# Mutations in a nanobody modelled against a DUF2237 protein

The target was a DUF2237 domain-containing protein from Pseudomonadota: MCYEKNALNVLETKLQPCSINPLTGFYRDGYCKTFNNDVGQHIICSEMNQAFLDFSKTRGNDLITAVPEYNFRGLTPGDRWCLCADRWIEAFNNNIAPTVVLESTNIKMLEKIDFNTLKKFGIEFQNLN

The starting binder was a 118-residue nanobody (VHH): QVQLQESGGGLVQAGGSLRLSCAASGTDLESYAVGWYRQAPGKERELVAGIIGGDITNYADSVKSRFTISRDNAKNTVYLQMNSLKPEDTAVYYCAAQLDFGPSVAYWGQGTQVTVSS

The predicted pose of the binder on its target:
């Protein structure tokens, strides 16, 4: 088997689905799973906002415009998506990173950013108020 | 139609260098994450280096500091500069293009052989 079985999230529990509508994930199964042929490492479940979508488009990653050939309808604020890890890091370095769903974010993301920093973007912790 | 064409492979002695090229037609590569992969006989294809967006790069541990991935937008080409080559780098090298919003690798090149002799 070439894909991740029994994948864990950054909380060290079973990886939860990120989104079925829109259908996301490198395998288009709703999960932020990866393996050796995913150059983008689509491992961080991010909740879109307009500021991030506009920023990402200016950086050459147009997530807004539909591409029907790839069954991609474009993203709008509130949609969840298994974002390319380095695109999230780019946004983080520019103070515009979107909210993260920690239960749906692959533990491999911790190879790129420490948990305490990532946790600050977790929807599970930001919405406690 | 999107097509990827690798070139620059060949036979080289250990310690030598090669520069691989991946030229694209039918699309602008800058909108893709581009990876160089290699496959040695009897082994699985492995990602060697990747370049994403505005020159975000990553490398397999086995090739860090020896290989450099780069992009020339004017030529619509991605390069892999391979220095300090070792016999274990012998493989067929493929480039592949992937969309940030697309599943799995969208396009593969046909591959170029790199052979490093002792």
């Amino acid at each position: 088997m070439c894909y991740e079985k029994n994948a864990l999230n950054v909380l060290e529990t079973k990886l939860q689905p990120c989104s079925i509508n829109p259908l996301t994930g490198f395998y288009r199964d709703g999960y932020c799973k990866t393996f050796n042929n995913d150059v983008g490492q689509h491992i961080i479940c991010s909740e879109m906002n307009q500021a991030f979508l506009d920023f990402s488009k200016t950086r050459g990653n147009d997530l807004i415009t539909a591409v029907p050939e790839y069954n991609f309808r474009g993203l709008t604020p509130g949609d969840r998506w298994c974002l390319c890890a380095d695109r999230w890091i780019e946004a983080f370095n520019n103070n515009i990173a979107p909210t993260v769903v920690l239960e749906s974010t692959n533990i491999k993301m911790l190879e790129k950013i420490d948990f305490n920093t990532l946790k600050k973007f977790g929807i599970e912790f930001q919405n406690l108020n | 139609q999107v097509q990827l064409q690798e070139s620059g492979g060949g036979l080289v002695q250990a310690g030598g260098s090669l520069r691989l090229s991946c030229a694209a037609s039918g699309t602008d590569l800058e909108s893709y994450a581009v990876g160089w992969y290699r496959q040695a006989p009897g082994k699985e294809r492995e990602l060697v280096a990747g370049i994403i967006g505005g020159d975000i790069t990553n490398y397999a541990d086995s090739v860090k500091s020896r290989f450099t991935i780069s992009r020339d937008n004017a030529k619509n080409t991605v390069y892999l500069q391979m220095n300090s080559l070792k016999p274990e780098d012998t493989a067929v090298y493929y480039c592949a293009a992937q969309l940030d919003f697309g599943p799995s690798v969208a396009y593969w090149g046909q591959g170029t052989q790199v052979t490093v002799s002792s």

The site consisted largely of target loops, around F26, N37–H42, G60–L63 and V67–F72, together with the strand residues W81 and C84 and the helical residues D86 and R87. Binder CDR3 reached across the loops, CDR2 lay against C84 and D86, and CDR1 and the framework met N37 and V39. Numbering is sequential along each chain and follows no antibody scheme.

All structures and effects on binding came from computational prediction, and none was measured. Each step was compared with the parent sequence, the best design up to that point.

## Step 1: D100Q

Binder D100, in CDR3, formed a salt bridge with target R87, packed against N61 and hydrogen-bonded to H42 through its backbone. With glutamine there, predicted affinity was higher, and the mutation was carried forward.

Q100 kept the H42 and N61 contacts and hydrogen-bonded to both R87 and the backbone of G60. Nearby, binder Q98 gained backbone partners in target N37 and V39. The longer, neutral amide probably bridged the two sides of this polar site well enough to offset the lost charge pair.

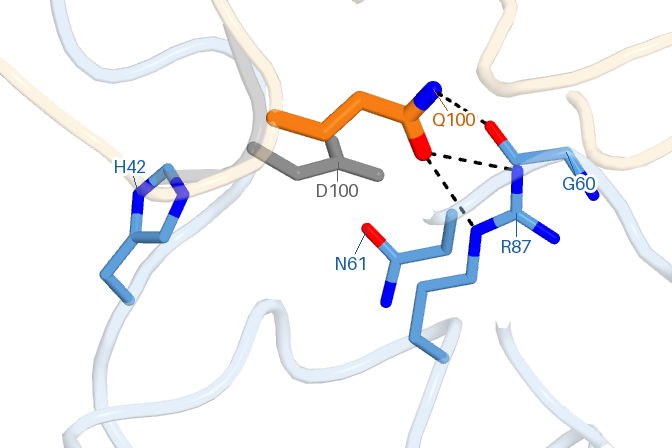
D100Q with target H42, G60, N61 and R87; the old side chain is gray, the new one orange and the target's residues blue. Dashes in these pictures mark polar contacts in a single prediction; only those that persist from model to model count as bonds in the text.

## Step 2: G53N

Binder G53, in CDR2, only grazed target R87. The asparagine variant ranked far worse and was dropped.

N53 merely brushed R59 and R87, while binder S104 lost its backbone hydrogen bond to target F26. These contacts hardly explained so large an effect, although CDR2 may have needed glycine's small size or backbone freedom.

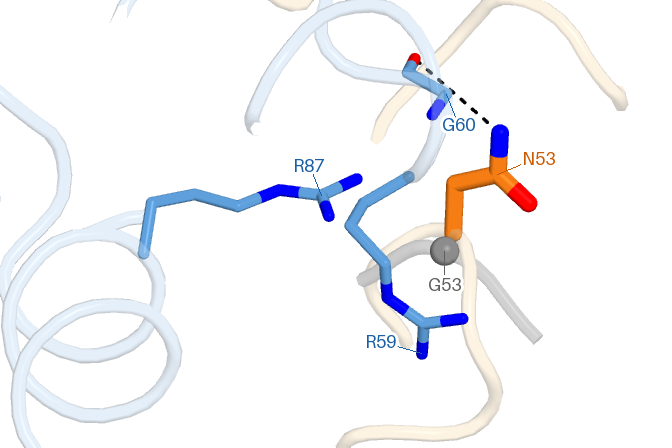
G53N with target R59, G60 and R87.

## Step 3: G53L and Y107L

Leucine replaced both G53, at the edge of target R87, and CDR3 residue Y107, which hydrogen-bonded to target Y70. The calculation strongly disfavored the pair.

The L53 backbone bonded to R87, but L107 had no stable partner, and binder Q100 lost its bonds to H42 and G60. Either the loss of glycine or that of the tyrosine could have been responsible.

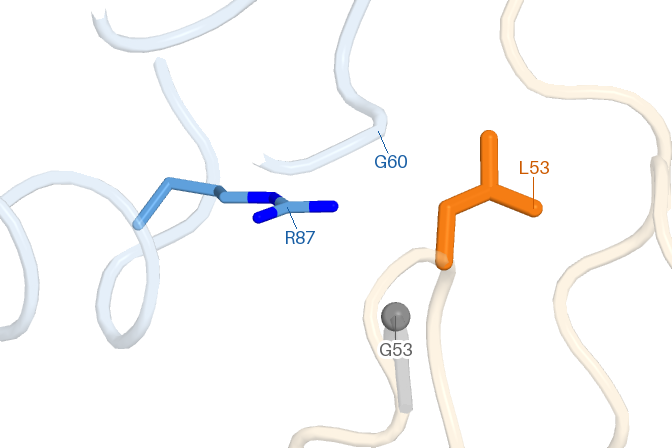
G53L with target G60 and R87.

## Step 4: Q98L

Binder Q98, in CDR3, packed against target F26 and V39 and hydrogen-bonded to the backbones of N37 and V39. Leucine lowered the predicted affinity and was not kept.

L98 retained only the V39 packing. Its side chain is similar in size but cannot form hydrogen bonds, which suggested that the target loop needed a polar partner here.

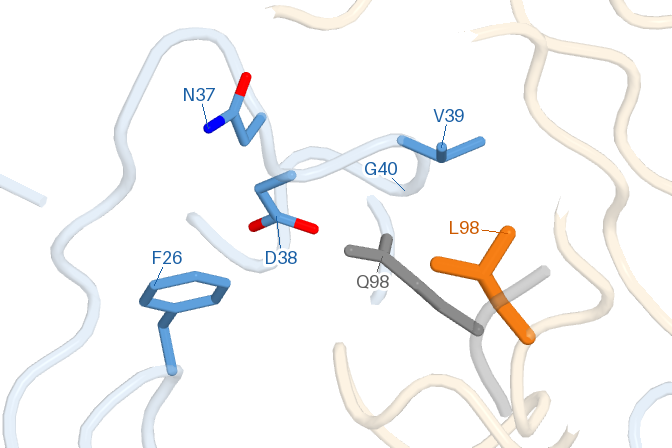
Q98L with target F26 and N37–G40.

## Step 5: Q98Y

The same glutamine, with its bonds to the target N37 and V39 backbones, was changed to tyrosine. This variant ranked far worse.

No reliable binding arrangement emerged, so new contacts could not be assigned. A rigid ring probably could not reproduce the amide's bonds in the space available.

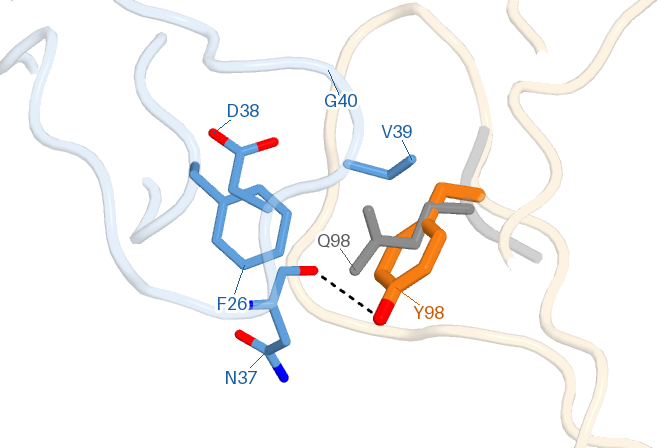
Q98Y with target F26 and N37–G40.

## Step 6: G50V and N58R

In CDR2, G50 lay at the fringe of target V39, and N58 made only slight contact with V39 and D86. Predicted affinity was much higher with valine and arginine, and both entered the parent sequence.

V50 packed against V39. R58 formed a salt bridge with D86, packed against Q41 and hydrogen-bonded to Q41 and the V39 backbone, despite the like charge of target K112 nearby. Binder Q98 exchanged its F26 and N37 contacts for a bond to D38. Both mutations plausibly filled underused space, but their contributions were not separated.

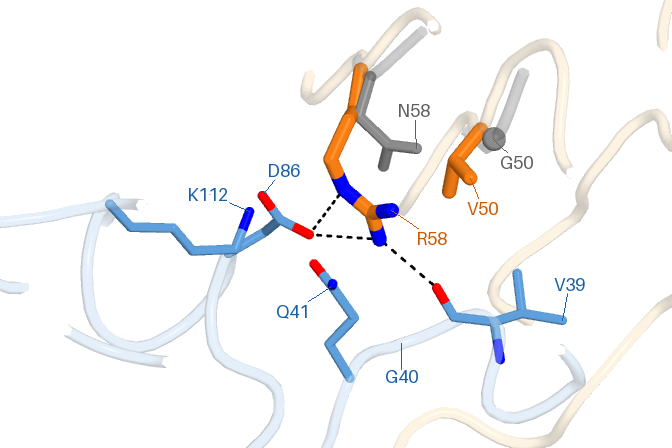
N58R and G50V with target V39, G40, Q41, D86 and K112.

## Step 7: R58D and F101I

Binder R58 engaged target V39, Q41 and D86, while F101, in CDR3, packed among V67, Y70 and F72 and bonded to W81 through its backbone. Together, aspartate and isoleucine were expected to hurt binding greatly.

D58 paired with K112 but placed a negative charge beside D86 and lost arginine's hydrogen bonds. I101 kept V67 and F72, lost Y70 and bonded to R28 instead of W81. Charge repulsion and reduced aromatic packing may both have contributed.

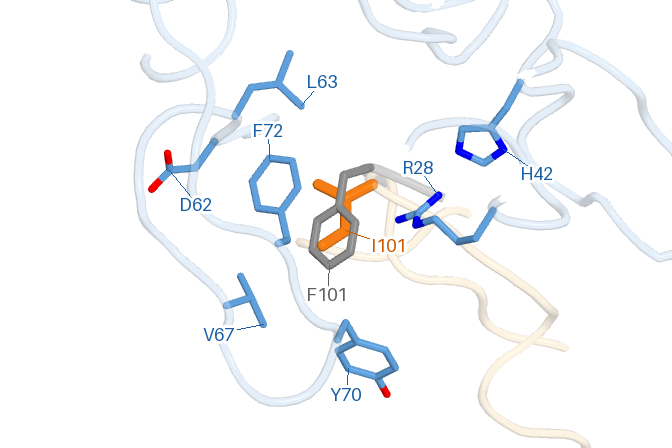
F101I with target R28, H42, D62, L63, V67, Y70 and F72.

## Step 8: V105I

Binder V105, in CDR3, had no persistent contact with the target. The isoleucine variant ranked about the same, so the parent sequence was retained.

I105 reached target N37 and V39, and the binder F101 backbone gained a bond to R28. The additional contacts brought no clear predicted benefit.

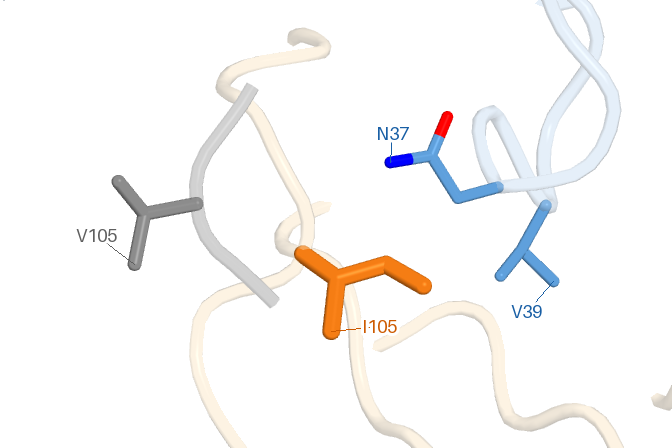
V105I with target N37 and V39.

## Step 9: D55E and Q98Y

Binder D55, in CDR2, formed a salt bridge with target R59 near the like-charged E90. Q98 by then hydrogen-bonded to D38 and the backbones of V39 and G40. The double mutant was strongly disfavored by the calculation.

Its placement on the target was uncertain. Q98Y alone had done the same in step 5, so it may have accounted for the result.

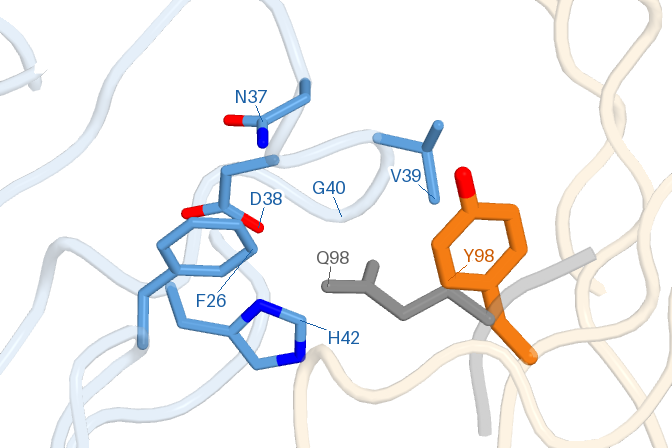
Q98Y with target F26, N37–G40 and H42.

## Step 10: R58F and Q100D

Phenylalanine replaced R58, the partner of target V39, Q41 and D86, while Q100, which contacted H42, G60, N61 and R87, reverted to aspartate. Predicted affinity was far lower.

The complex could not be modelled with confidence. Removing arginine's polar bonds and undoing step 1 were both plausible causes.

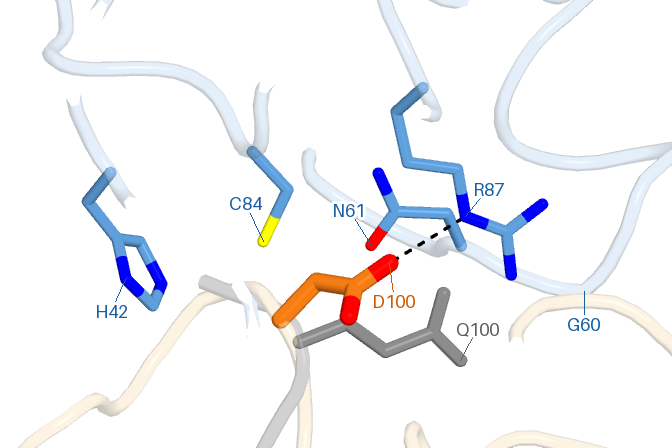
Q100D with target H42, G60, N61, C84 and R87.

## Step 11: G53T and L99K

Binder G53 still skimmed target R87, and L99, in CDR3, rested against target Y70. With threonine and lysine, the design ranked far worse.

T53 packed against G60 and bonded to R87 through its backbone, and K99 still met Y70. However, the binder lost the D55 salt bridge to R59 and the Q100 bond to H42. A side chain at position 53 may have displaced CDR2, though the lysine's share was unknown.

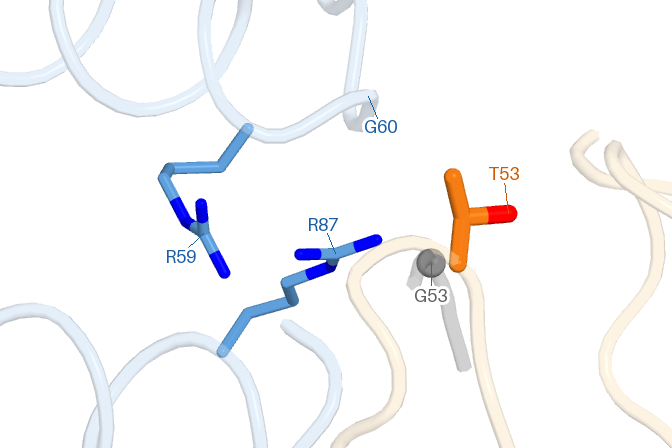
G53T with target R59, G60 and R87.

## Step 12: A33G and R58F

Binder A33, in CDR1, packed against target V39, whose backbone also accepted a hydrogen bond from R58. The calculation heavily disfavored glycine and phenylalanine at these positions.

No dependable complex was obtained. Glycine removed a methyl group beside V39, and phenylalanine could not pair with D86, so either may have mattered.

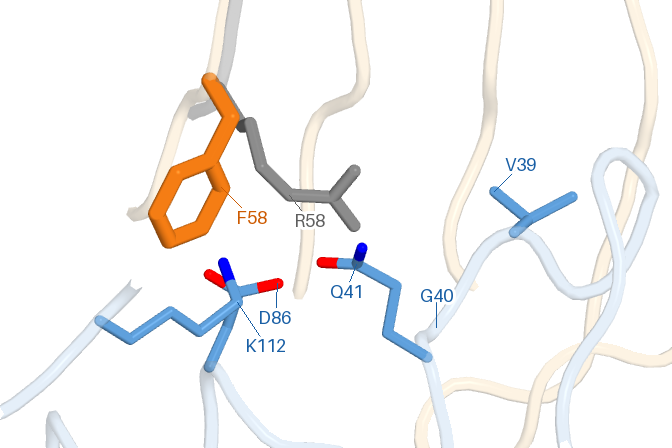
R58F, laid onto the parent's pose, with target V39, G40, Q41, D86 and K112.

## Step 13: R58N and Q98F

R58 reverted to asparagine and Q98 became phenylalanine; between them, the old residues bonded to target D38–Q41 and D86. Predicted affinity fell sharply.

The binder had no well-defined position, probably because the pair stripped away much of the polar bonding to that target loop.

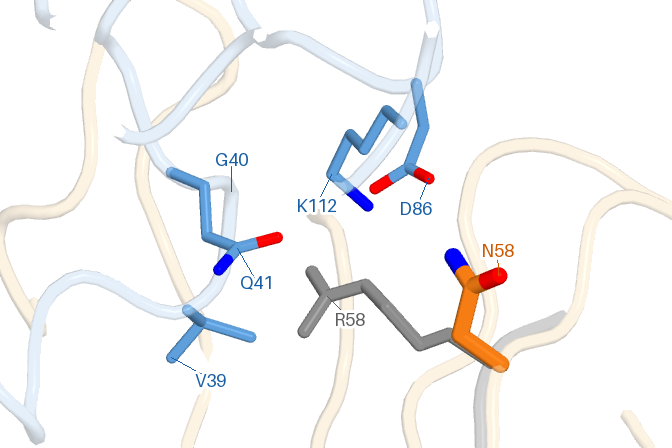
R58N, laid onto the parent's pose, with target V39, G40, Q41, D86 and K112.

## Step 14: R58L and F101D

Leucine replaced R58, salt-bridged to target D86, and aspartate replaced F101, nestled among target V67, Y70 and F72. This combination was expected to hurt binding severely.

The modelled arrangement was again unreliable. A nonpolar group in a polar site and a charge in a hydrophobic one were both likely to be costly.

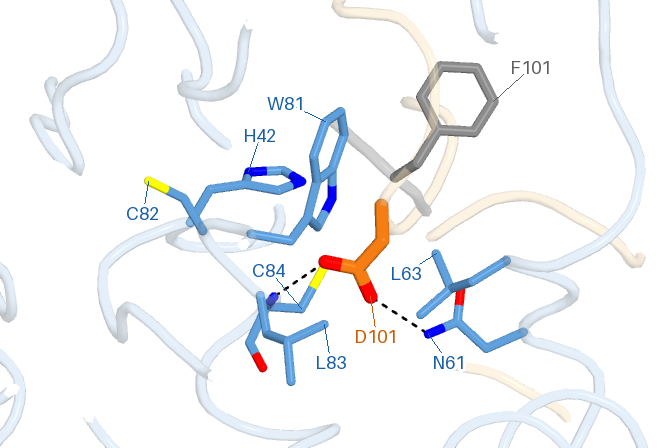
F101D with target H42, N61, L63 and W81–C84.

## Step 15: Q100Y

The side chain of binder Q100 linked target R87 with the G60 backbone and lay against N61. The tyrosine variant ranked worse and was set aside.

Y100 kept the backbone bond to H42, packed along N61, D62 and L63, and bonded to the D62 backbone. The G60 and R87 bonds disappeared, as did that between binder G102 and target H42. Extra packing apparently did not compensate.

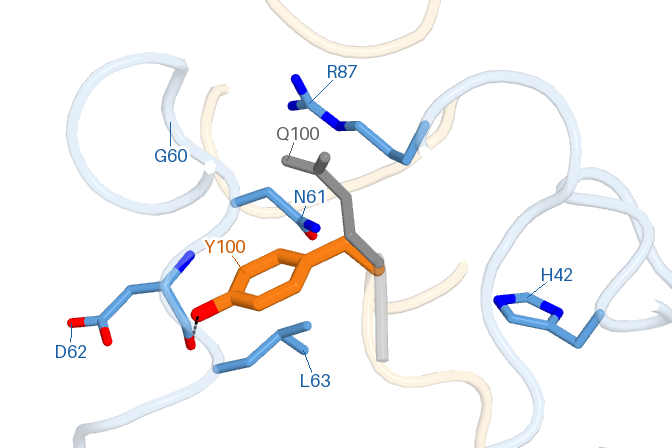
Q100Y with target H42, G60–L63 and R87.

## Step 16: Q98F

Binder Q98, hydrogen-bonded to target D38, V39 and G40, was changed to phenylalanine on its own. Predicted affinity was much lower.

As with tyrosine, no credible binding mode was found. Alongside the milder loss with leucine, this suggested that removing the amide was costly and that a bulky ring compounded the cost.

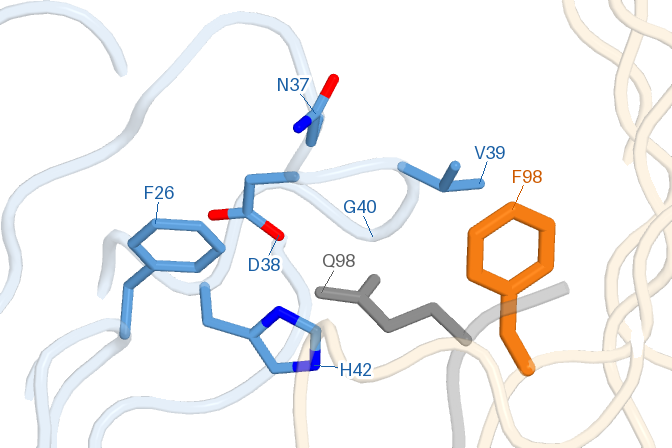
Q98F with target F26, N37–G40 and H42.

## Step 17: D55E and F101Y

Binder D55 paired with target R59, and F101 packed against target V67, Y70 and F72. These two conservative mutations were disfavored by the calculation.

E55 kept the salt bridge. Y101 kept V67, F72 and the backbone bond to W81 but lost Y70, and binder P103 and S104 lost their packing on Y70 and F26, respectively. The added hydroxyl may have shifted CDR3, although neither mutation was tested alone.

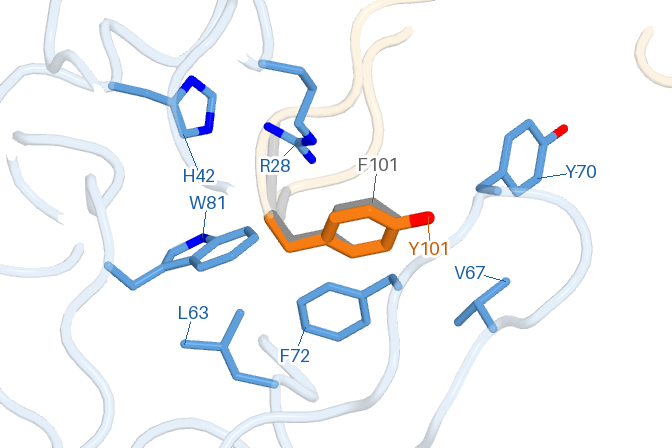
F101Y with target R28, H42, L63, V67, Y70, F72 and W81.

## Step 18: P103Y and A106L

In CDR3, P103 packed against target Y70, whereas A106 had no lasting target contact. With tyrosine and leucine, the design ranked better, and both were kept.

Y103 packed against R28 and Y70 and hydrogen-bonded to N71. L106 reached F26 and N37, and binder S104 gained packing against Y27. The larger side chains probably covered more of the target loops while sparing the central bonds, though the gain could not be assigned to either one.

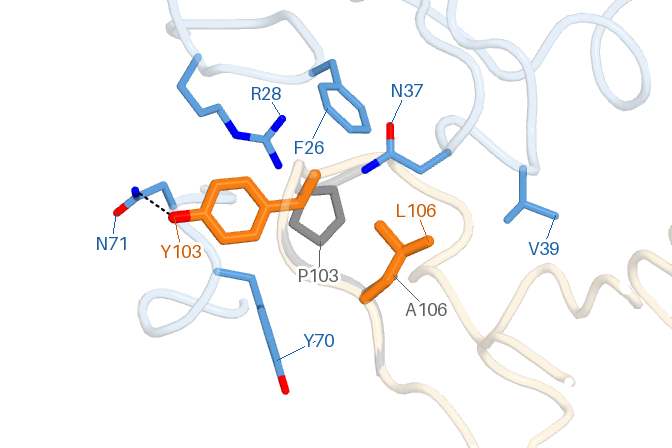
P103Y and A106L with target F26, R28, N37, V39, Y70 and N71.

## Final design

The best design carried G50V, N58R, D100Q, P103Y and A106L. It ranked far better than the starting nanobody, and its interface was predicted with confidence.

Its sequence was: QVQLQESGGGLVQAGGSLRLSCAASGTDLESYAVGWYRQAPGKERELVAVIIGGDITRYADSVKSRFTISRDNAKNTVYLQMNSLKPEDTAVYYCAAQLQFGYSVLYWGQGTQVTVSS

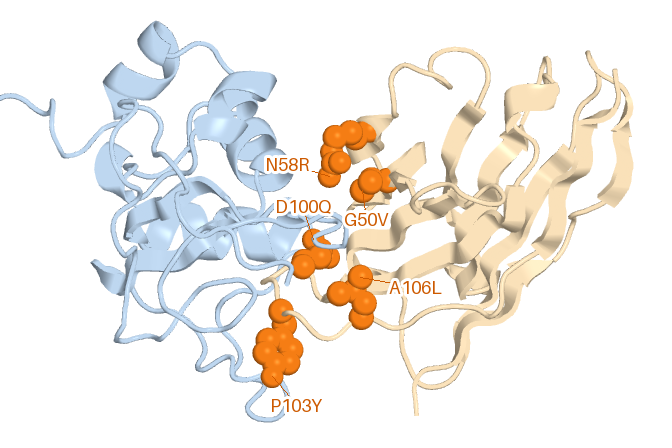
The final complex, with the target in pale blue, the binder in pale orange and the mutated side chains as orange spheres.

## What the predictions favored

The predictions favored a polar core with hydrophobic packing around it. Glutamine was preferred at binder position 98, bonding to target D38–G40, and at position 100, bridging G60 and R87. Arginine at 58 reached Q41 and D86, while valine at 50 joined A33 against target V39. In CDR3, F101 sat among target V67, Y70 and F72, with tyrosine at 103 and leucine at 106 extending coverage to N71, R28 and F26. Positions 50 and 58, like 103 and 106, were supported only as pairs.

The clearest changes to avoid were leucine or an aromatic residue at 98, tyrosine or a return to aspartate at 100, and a side chain in place of G53. Every variant that replaced R58 or F101 also ranked worse, although each carried a second mutation. Added contacts alone did not reliably raise predicted affinity, and the favored mutations left the main hydrogen bonds to the target loops largely in place.